Substitutions in a minibinder against a Methylobacterium DUF6894 protein

The target was a DUF6894 domain-containing protein from Methylobacterium.

Target sequence: MPHYFFDIHDHELSHQDDEGSEWPDTTSAQSQGRRLLADIARDEASRYDPLHLSVSIRDAQRRVVATCALSLASTPVG

Starting minibinder sequence: HLSQAEIDRNNEAMKAFMFGMLLPIILEKNKELGRKASPEEIAEIAKEGFKKIPSPYHHLLPLVTFRLQREIRNQ

Everything said here about binding was inferred from computed structures, and neither the structures nor the outcomes were measured.

The first candidate carried the binder substitutions E12N and Q69F, and was predicted to bind far worse than the starting design, our initial reference. In the binder's first helix, E12 had formed a salt bridge with target R42, despite lying near the acidic D39 and D43. Asparagine removed that repulsion but also the bridge. On the third helix, F69 lay against target H15 as the glutamine had. The lost bridge was a plausible cost, although the two changes were not separated.

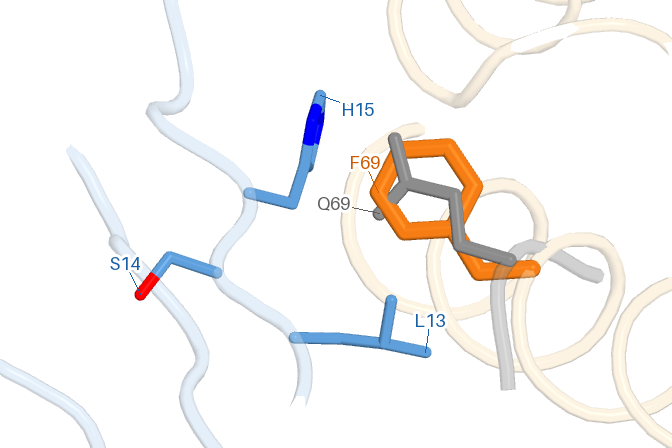
Q69F beside target L13, S14 and H15, with the old side chain in gray, the new one in orange and target residues in blue. Each close-up shows one of several predicted models, with close polar atoms joined by dashes; the description keeps to bonds found in a majority of the models.

A5K with H59F was computed to be favorable. Binder position 5 had no steady contact with the target before or after. At position 59, in the third helix, histidine had rested against target W23, and phenylalanine kept that contact while also reaching Q32. A less polar ring may have suited the tryptophan better. Both substitutions were carried into the new reference.

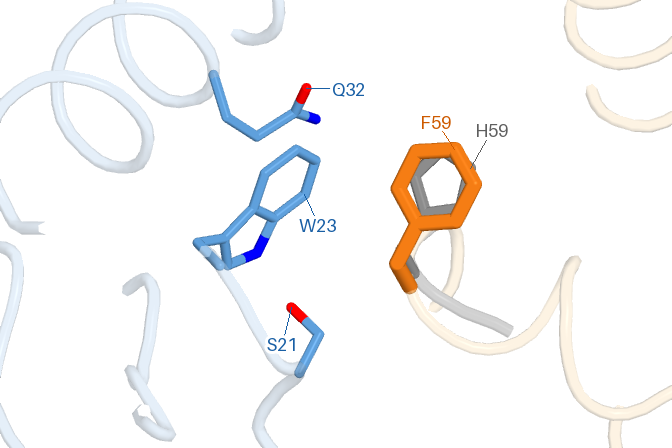
H59F with target S21, W23 and Q32.

With T65M and Q69S, the binder was predicted to bind far worse, so the reference stood. Both third-helix positions had touched target H15. Methionine still did, but the short serine left it and only grazed target L13. Other contacts shifted too, with binder F59 losing target Q32 and binder F66 trading target L13 for L53, which suggested that the helix had settled differently.

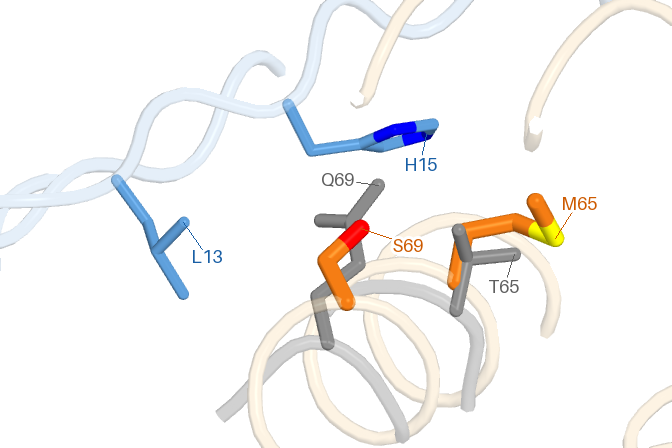
T65M and Q69S near target L13 and H15.

The pair E12R and R73N was computed to be strongly unfavorable. Arginine at binder position 12 turned the attraction to target R42 into a meeting of positive charges. Near the end of the third helix, R73 had formed salt bridges with D10 and E12 in a target loop, whereas asparagine offered those acids only a hydrogen bond to E12. Charge pairing thus suffered at both sites.

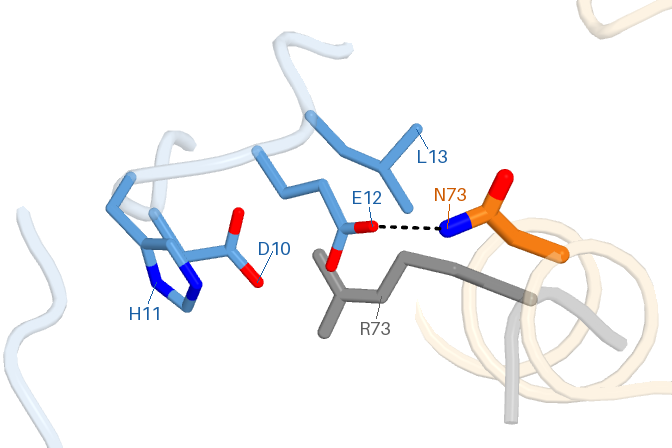
R73N facing target D10, H11, E12 and L13.

Next came M21L with T65I, a candidate predicted to bind far worse. Position 21, in the binder's first helix, made no lasting target contact in either form. Isoleucine only brushed target H15, where threonine had sat closely, and binder R73 lost target L13. New contacts appeared elsewhere, however, and the balance did not explain so large a drop.

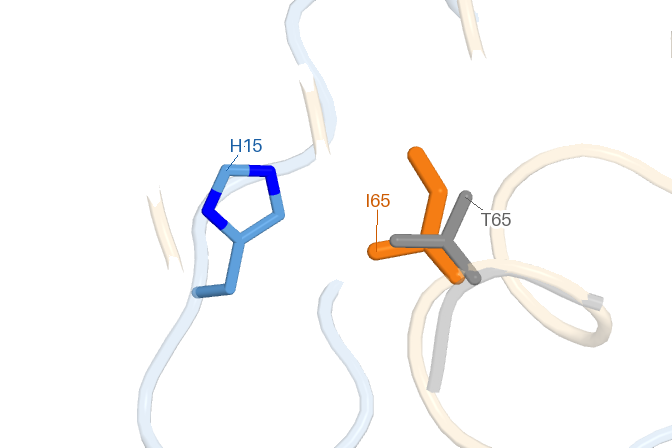
T65I next to target H15.

F17Y, G20P and R70M together were predicted to bind better, and all three entered the reference. The two first-helix positions had no steady target contacts before or after. On the third helix, R70 had paired with target D10 and E44. Methionine gave up those salt bridges and nestled against target I40, E44 and Y48, while binder R73 gained a hydrogen bond to that tyrosine. A flexible nonpolar chain may have fitted this partly hydrophobic patch better than a charge.

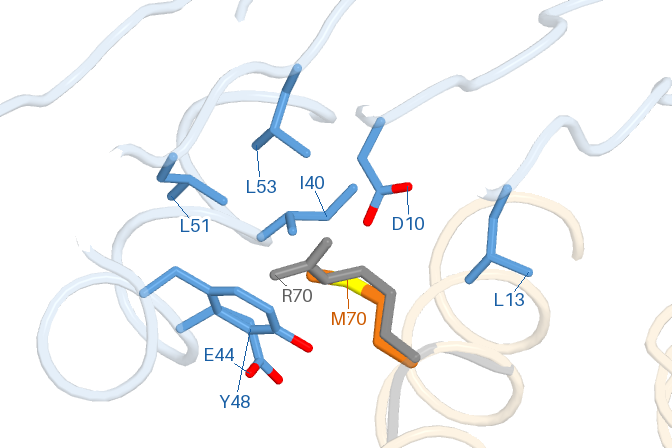
R70M among target D10, I40, E44, Y48 and their neighbors.

Combining F66R with N74Y was computed to be highly unfavorable. Binder F66, midway along the third helix, had lain across target I8, H9, D10, L13 and H15. Arginine left that arrangement, forming salt bridges with target D10 and E44 and touching I40. Tyrosine at binder position 74 exchanged a hydrogen bond to target Y48 for packing. The new charge pairs apparently could not repay what was lost.

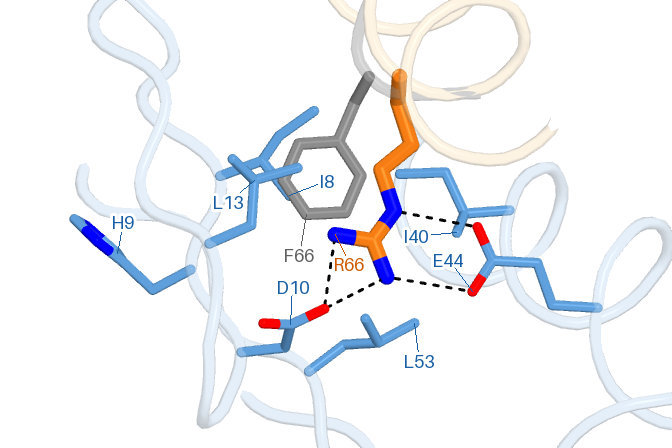
F66R with target I8, H9, D10, L13, I40 and E44.

The candidate bearing F66M and E71N was predicted to bind worse. Methionine preserved most of the ring's contacts, losing target H15 and adding I40. Further along the helix, neutral N71 could not keep the glutamate's salt bridge to target R47. Either the missing ring or the missing charge could have been responsible.

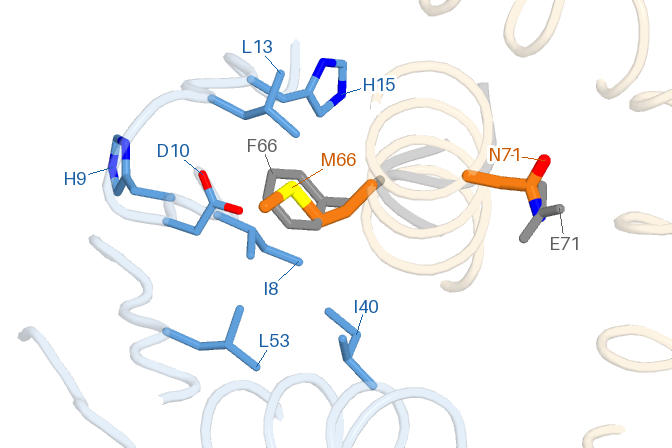
F66M and E71N, shown with target I8, H9, D10, L13, H15 and I40.

For E12P with F66V, predicted binding was far worse. Proline at binder position 12 lost the bridge to target R42 and found no other partner. Valine reached target I8, H15 and I40 but no longer H9, D10 or L13. Although hydrophobic, it was probably too short to cover that surface.

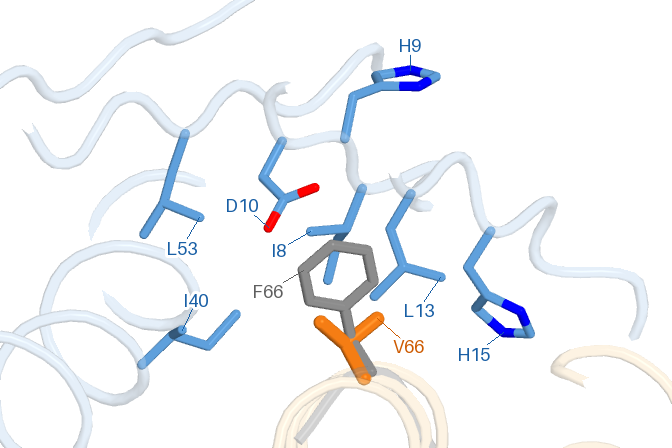
F66V amid target I8, H9, D10, L13, H15 and I40.

L63Q and Q69M were computed to be favorable, and this candidate became the reference. On the third helix, L63 had touched L36, D39 and I40 of a target helix, and glutamine retained L36 and I40. M69 stayed against target H15 but gave up the contact that Q69 by then had with target L13. The benefit may have been indirect, since binder F66 and R67 both gained target I40, and R67 added a salt bridge to target E44.

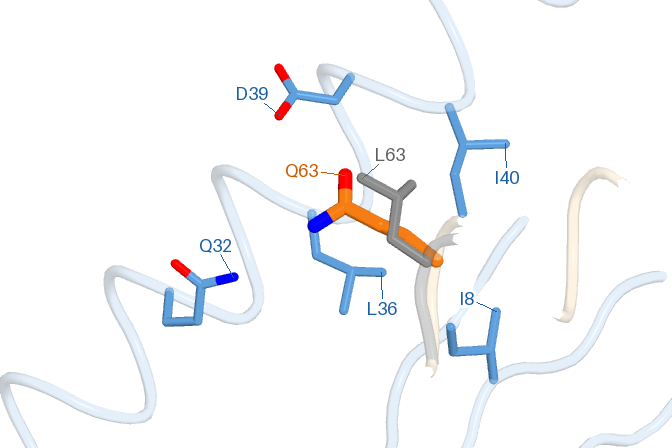
L63Q beside target I8, Q32, L36, D39 and I40.

A candidate with A43G, R67A and R73K was predicted to bind worse. Glycine in the binder's second helix removed only a faint contact with target H15. Alanine at 67 erased the contact with target I40 and the bridges to D43 and E44. Lysine at 73 held target E12 and L13 but lost D10 and Y48, perhaps because its single amino group cannot span partners as arginine's broad tip can.

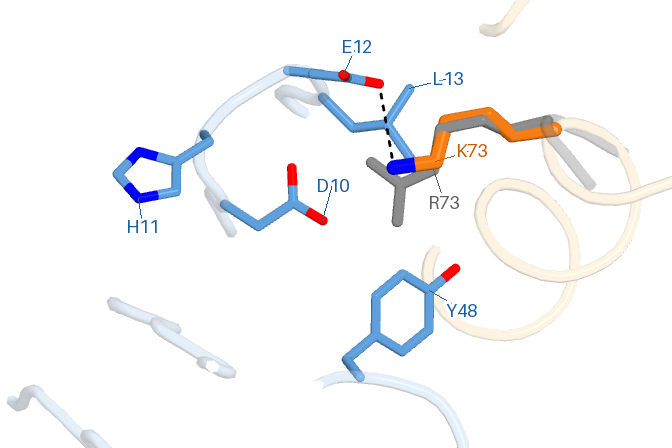
R73K near target D10, E12, L13 and Y48.

E12Q, F66G and M70R were computed to be strongly unfavorable as a set. The binder could not be placed reliably on the target, so its new contacts were unknown. The substitutions had removed the charge facing target R42, the ring spread over the surface around target I8, and the methionine beside target Y48, plausibly too much support to lose at once.

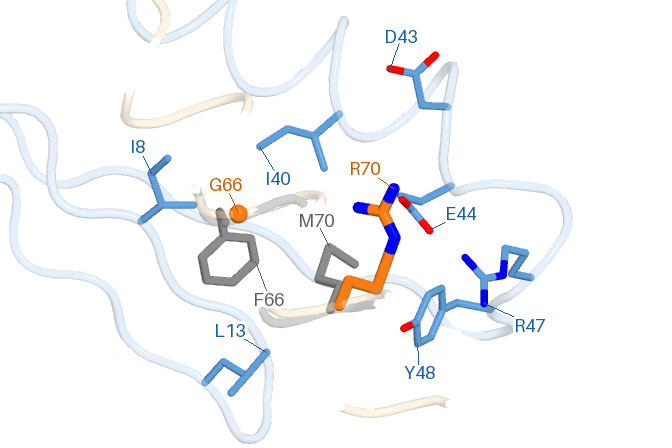
F66G and M70R laid onto the reference pose, with target I8, L13, I40, E44 and Y48.

The combination of K47R, Q63N and F66M was predicted to bind worse. In the binder's second helix, arginine reproduced the lysine's salt bridge to target E19. The shorter N63 only skimmed target L36, D39 and I40, and M66 again missed target H15. Binder R67 also lost its bridge to target E44. Looser packing along the third helix seemed the likeliest cause.

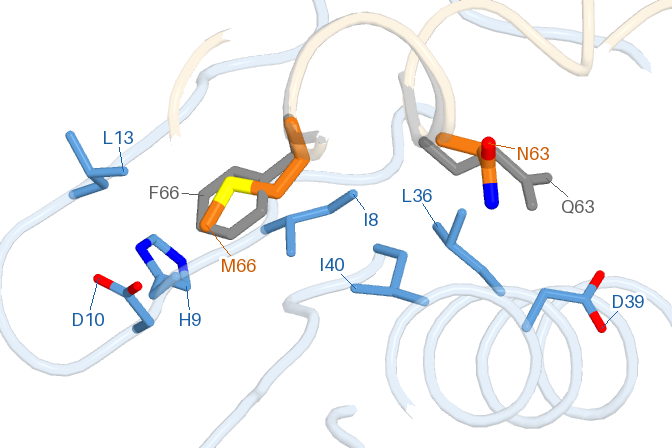
F66M and Q63N with target I8, H9, D10, L13, L36, D39 and I40.

Introducing E12N, T65N and M70R was unfavorable in the computation. Binder N12 lost the bridge to target R42, while N65 stayed on target H15 and added a hydrogen bond. R70 recovered its bridges to target D10 and E44 but left Y48. This agreed with the earlier hint that methionine suited position 70, without isolating it.

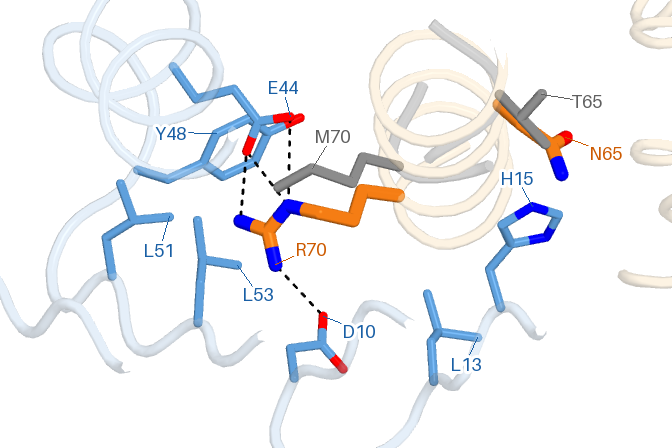
M70R and T65N near target D10, H15, E44, Y48 and L53.

Q63W with R73I gave a binder predicted to bind far worse. The bulky tryptophan touched target D39 and I40, giving up L36. Isoleucine still lay against target E12 and L13, but it could make neither the salt bridges to target D10 and E12 nor the hydrogen bond to Y48. Leaving that acidic loop without a positive partner was probably costly.

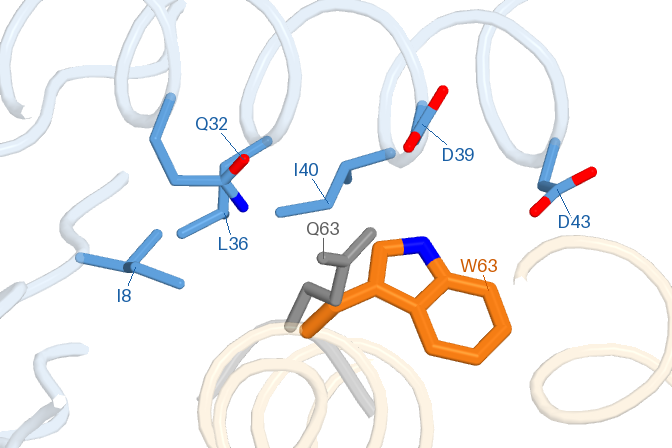
Q63W beside target Q32, L36, D39, I40 and D43.

With A43K and T65I, predicted binding was about the same, and the reference was kept. Where alanine had just grazed target H15, lysine lay against it, bridged to D18 and hydrogen bonded to the backbone of Q16. I65 maintained the contact with target H15. However, binder E44 now sat near the like charge of target D18, and binder P62 lost target D17, which may have offset the gains.

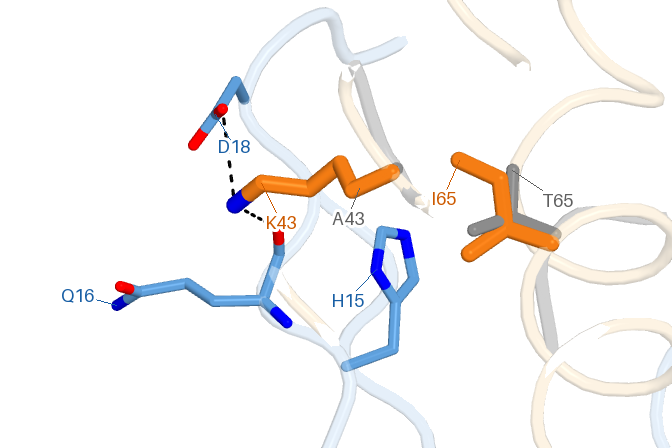
A43K and T65I with target H15, Q16 and D18.

F59L and F66A were computed to be very unfavorable. Leucine made only glancing contacts around target W23 and Q32, where the ring had rested, and alanine retained only target I8 from the broad footprint of F66. Both substitutions took away aromatic surface, and the thinner packing probably explained the drop.

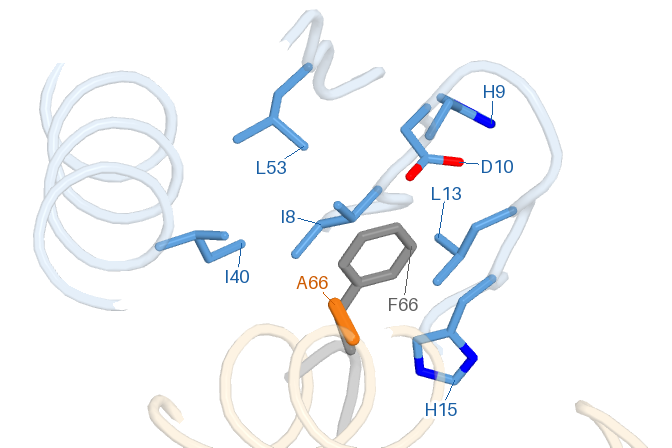
F66A among target I8, H9, D10, L13, H15 and I40.

The candidate carrying F66I and R73Y was predicted to bind far worse. Isoleucine kept much of the phenylalanine's neighborhood and added target S14, but lost H9 and H15. Tyrosine at 73 made no steady target contact, so the arginine's whole network disappeared, likely a substantial part of the cost.

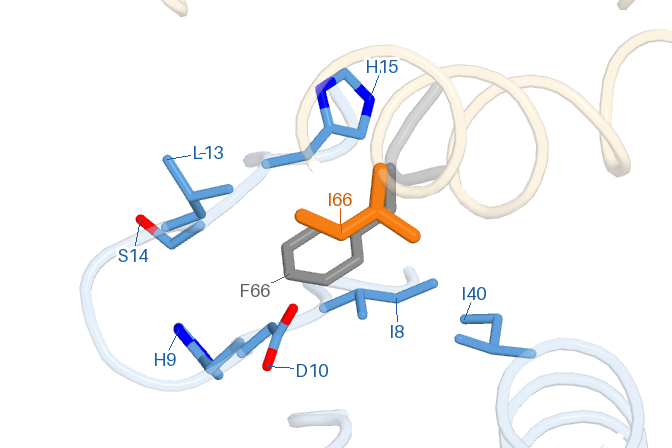
F66I with target I8, H9, D10, L13, S14, H15 and I40.

Together, E12Q, K47F and M70V were computed to be strongly unfavorable. Binder Q12 lost the bridge to target R42, and F47 still touched target E19 but had no charge to pair with it. The shorter V70 reached target E44 but not Y48. Any of these losses could have contributed.

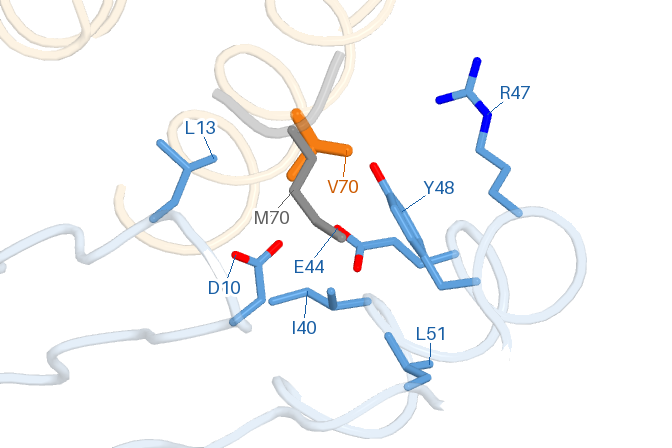
M70V near target I40, E44, R47 and Y48.

The best design overall was therefore the reference carrying A5K, F17Y, G20P, H59F, L63Q, Q69M and R70M. It had a confidently modelled interface and was predicted to bind far better than the start.

Final sequence: HLSQKEIDRNNEAMKAYMFPMLLPIILEKNKELGRKASPEEIAEIAKEGFKKIPSPYHFLLPQVTFRLMMEIRNQ

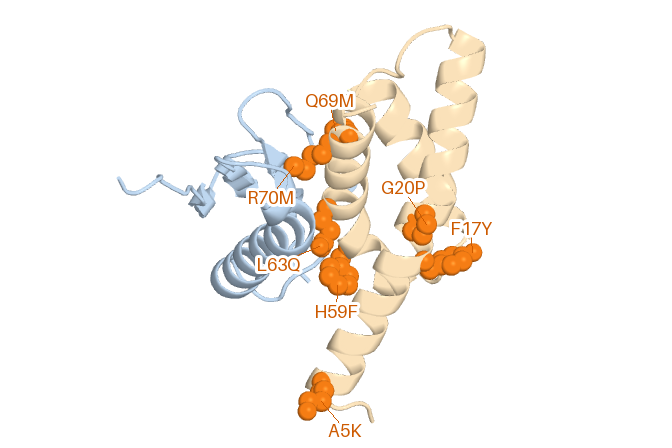
The whole final complex, with the target in pale blue, the binder in pale orange and side chains that differ from the start as orange spheres.

So what did this target want from a binder? Substitutions always came in groups, so the lessons for single positions remained inferences. The predictions favored an interface carried by the third helix, with phenylalanine at 66 covering target I8, H9, D10, L13, H15 and I40. Around it, they favored phenylalanine at 59 against target W23, glutamine at 63 against L36 and I40, methionine at 69 against H15, and methionine at 70 reaching Y48.

They also favored matched charges around that packing: binder R67 with target D43 and E44, binder R73 with target D10 and E12, binder E71 with target R47, binder K47 with target E19, and binder E12 with target R42. The changes to avoid were replacements of binder F66, R73 or E12, since every candidate that made one was predicted to bind worse, even when it gained salt bridges in return.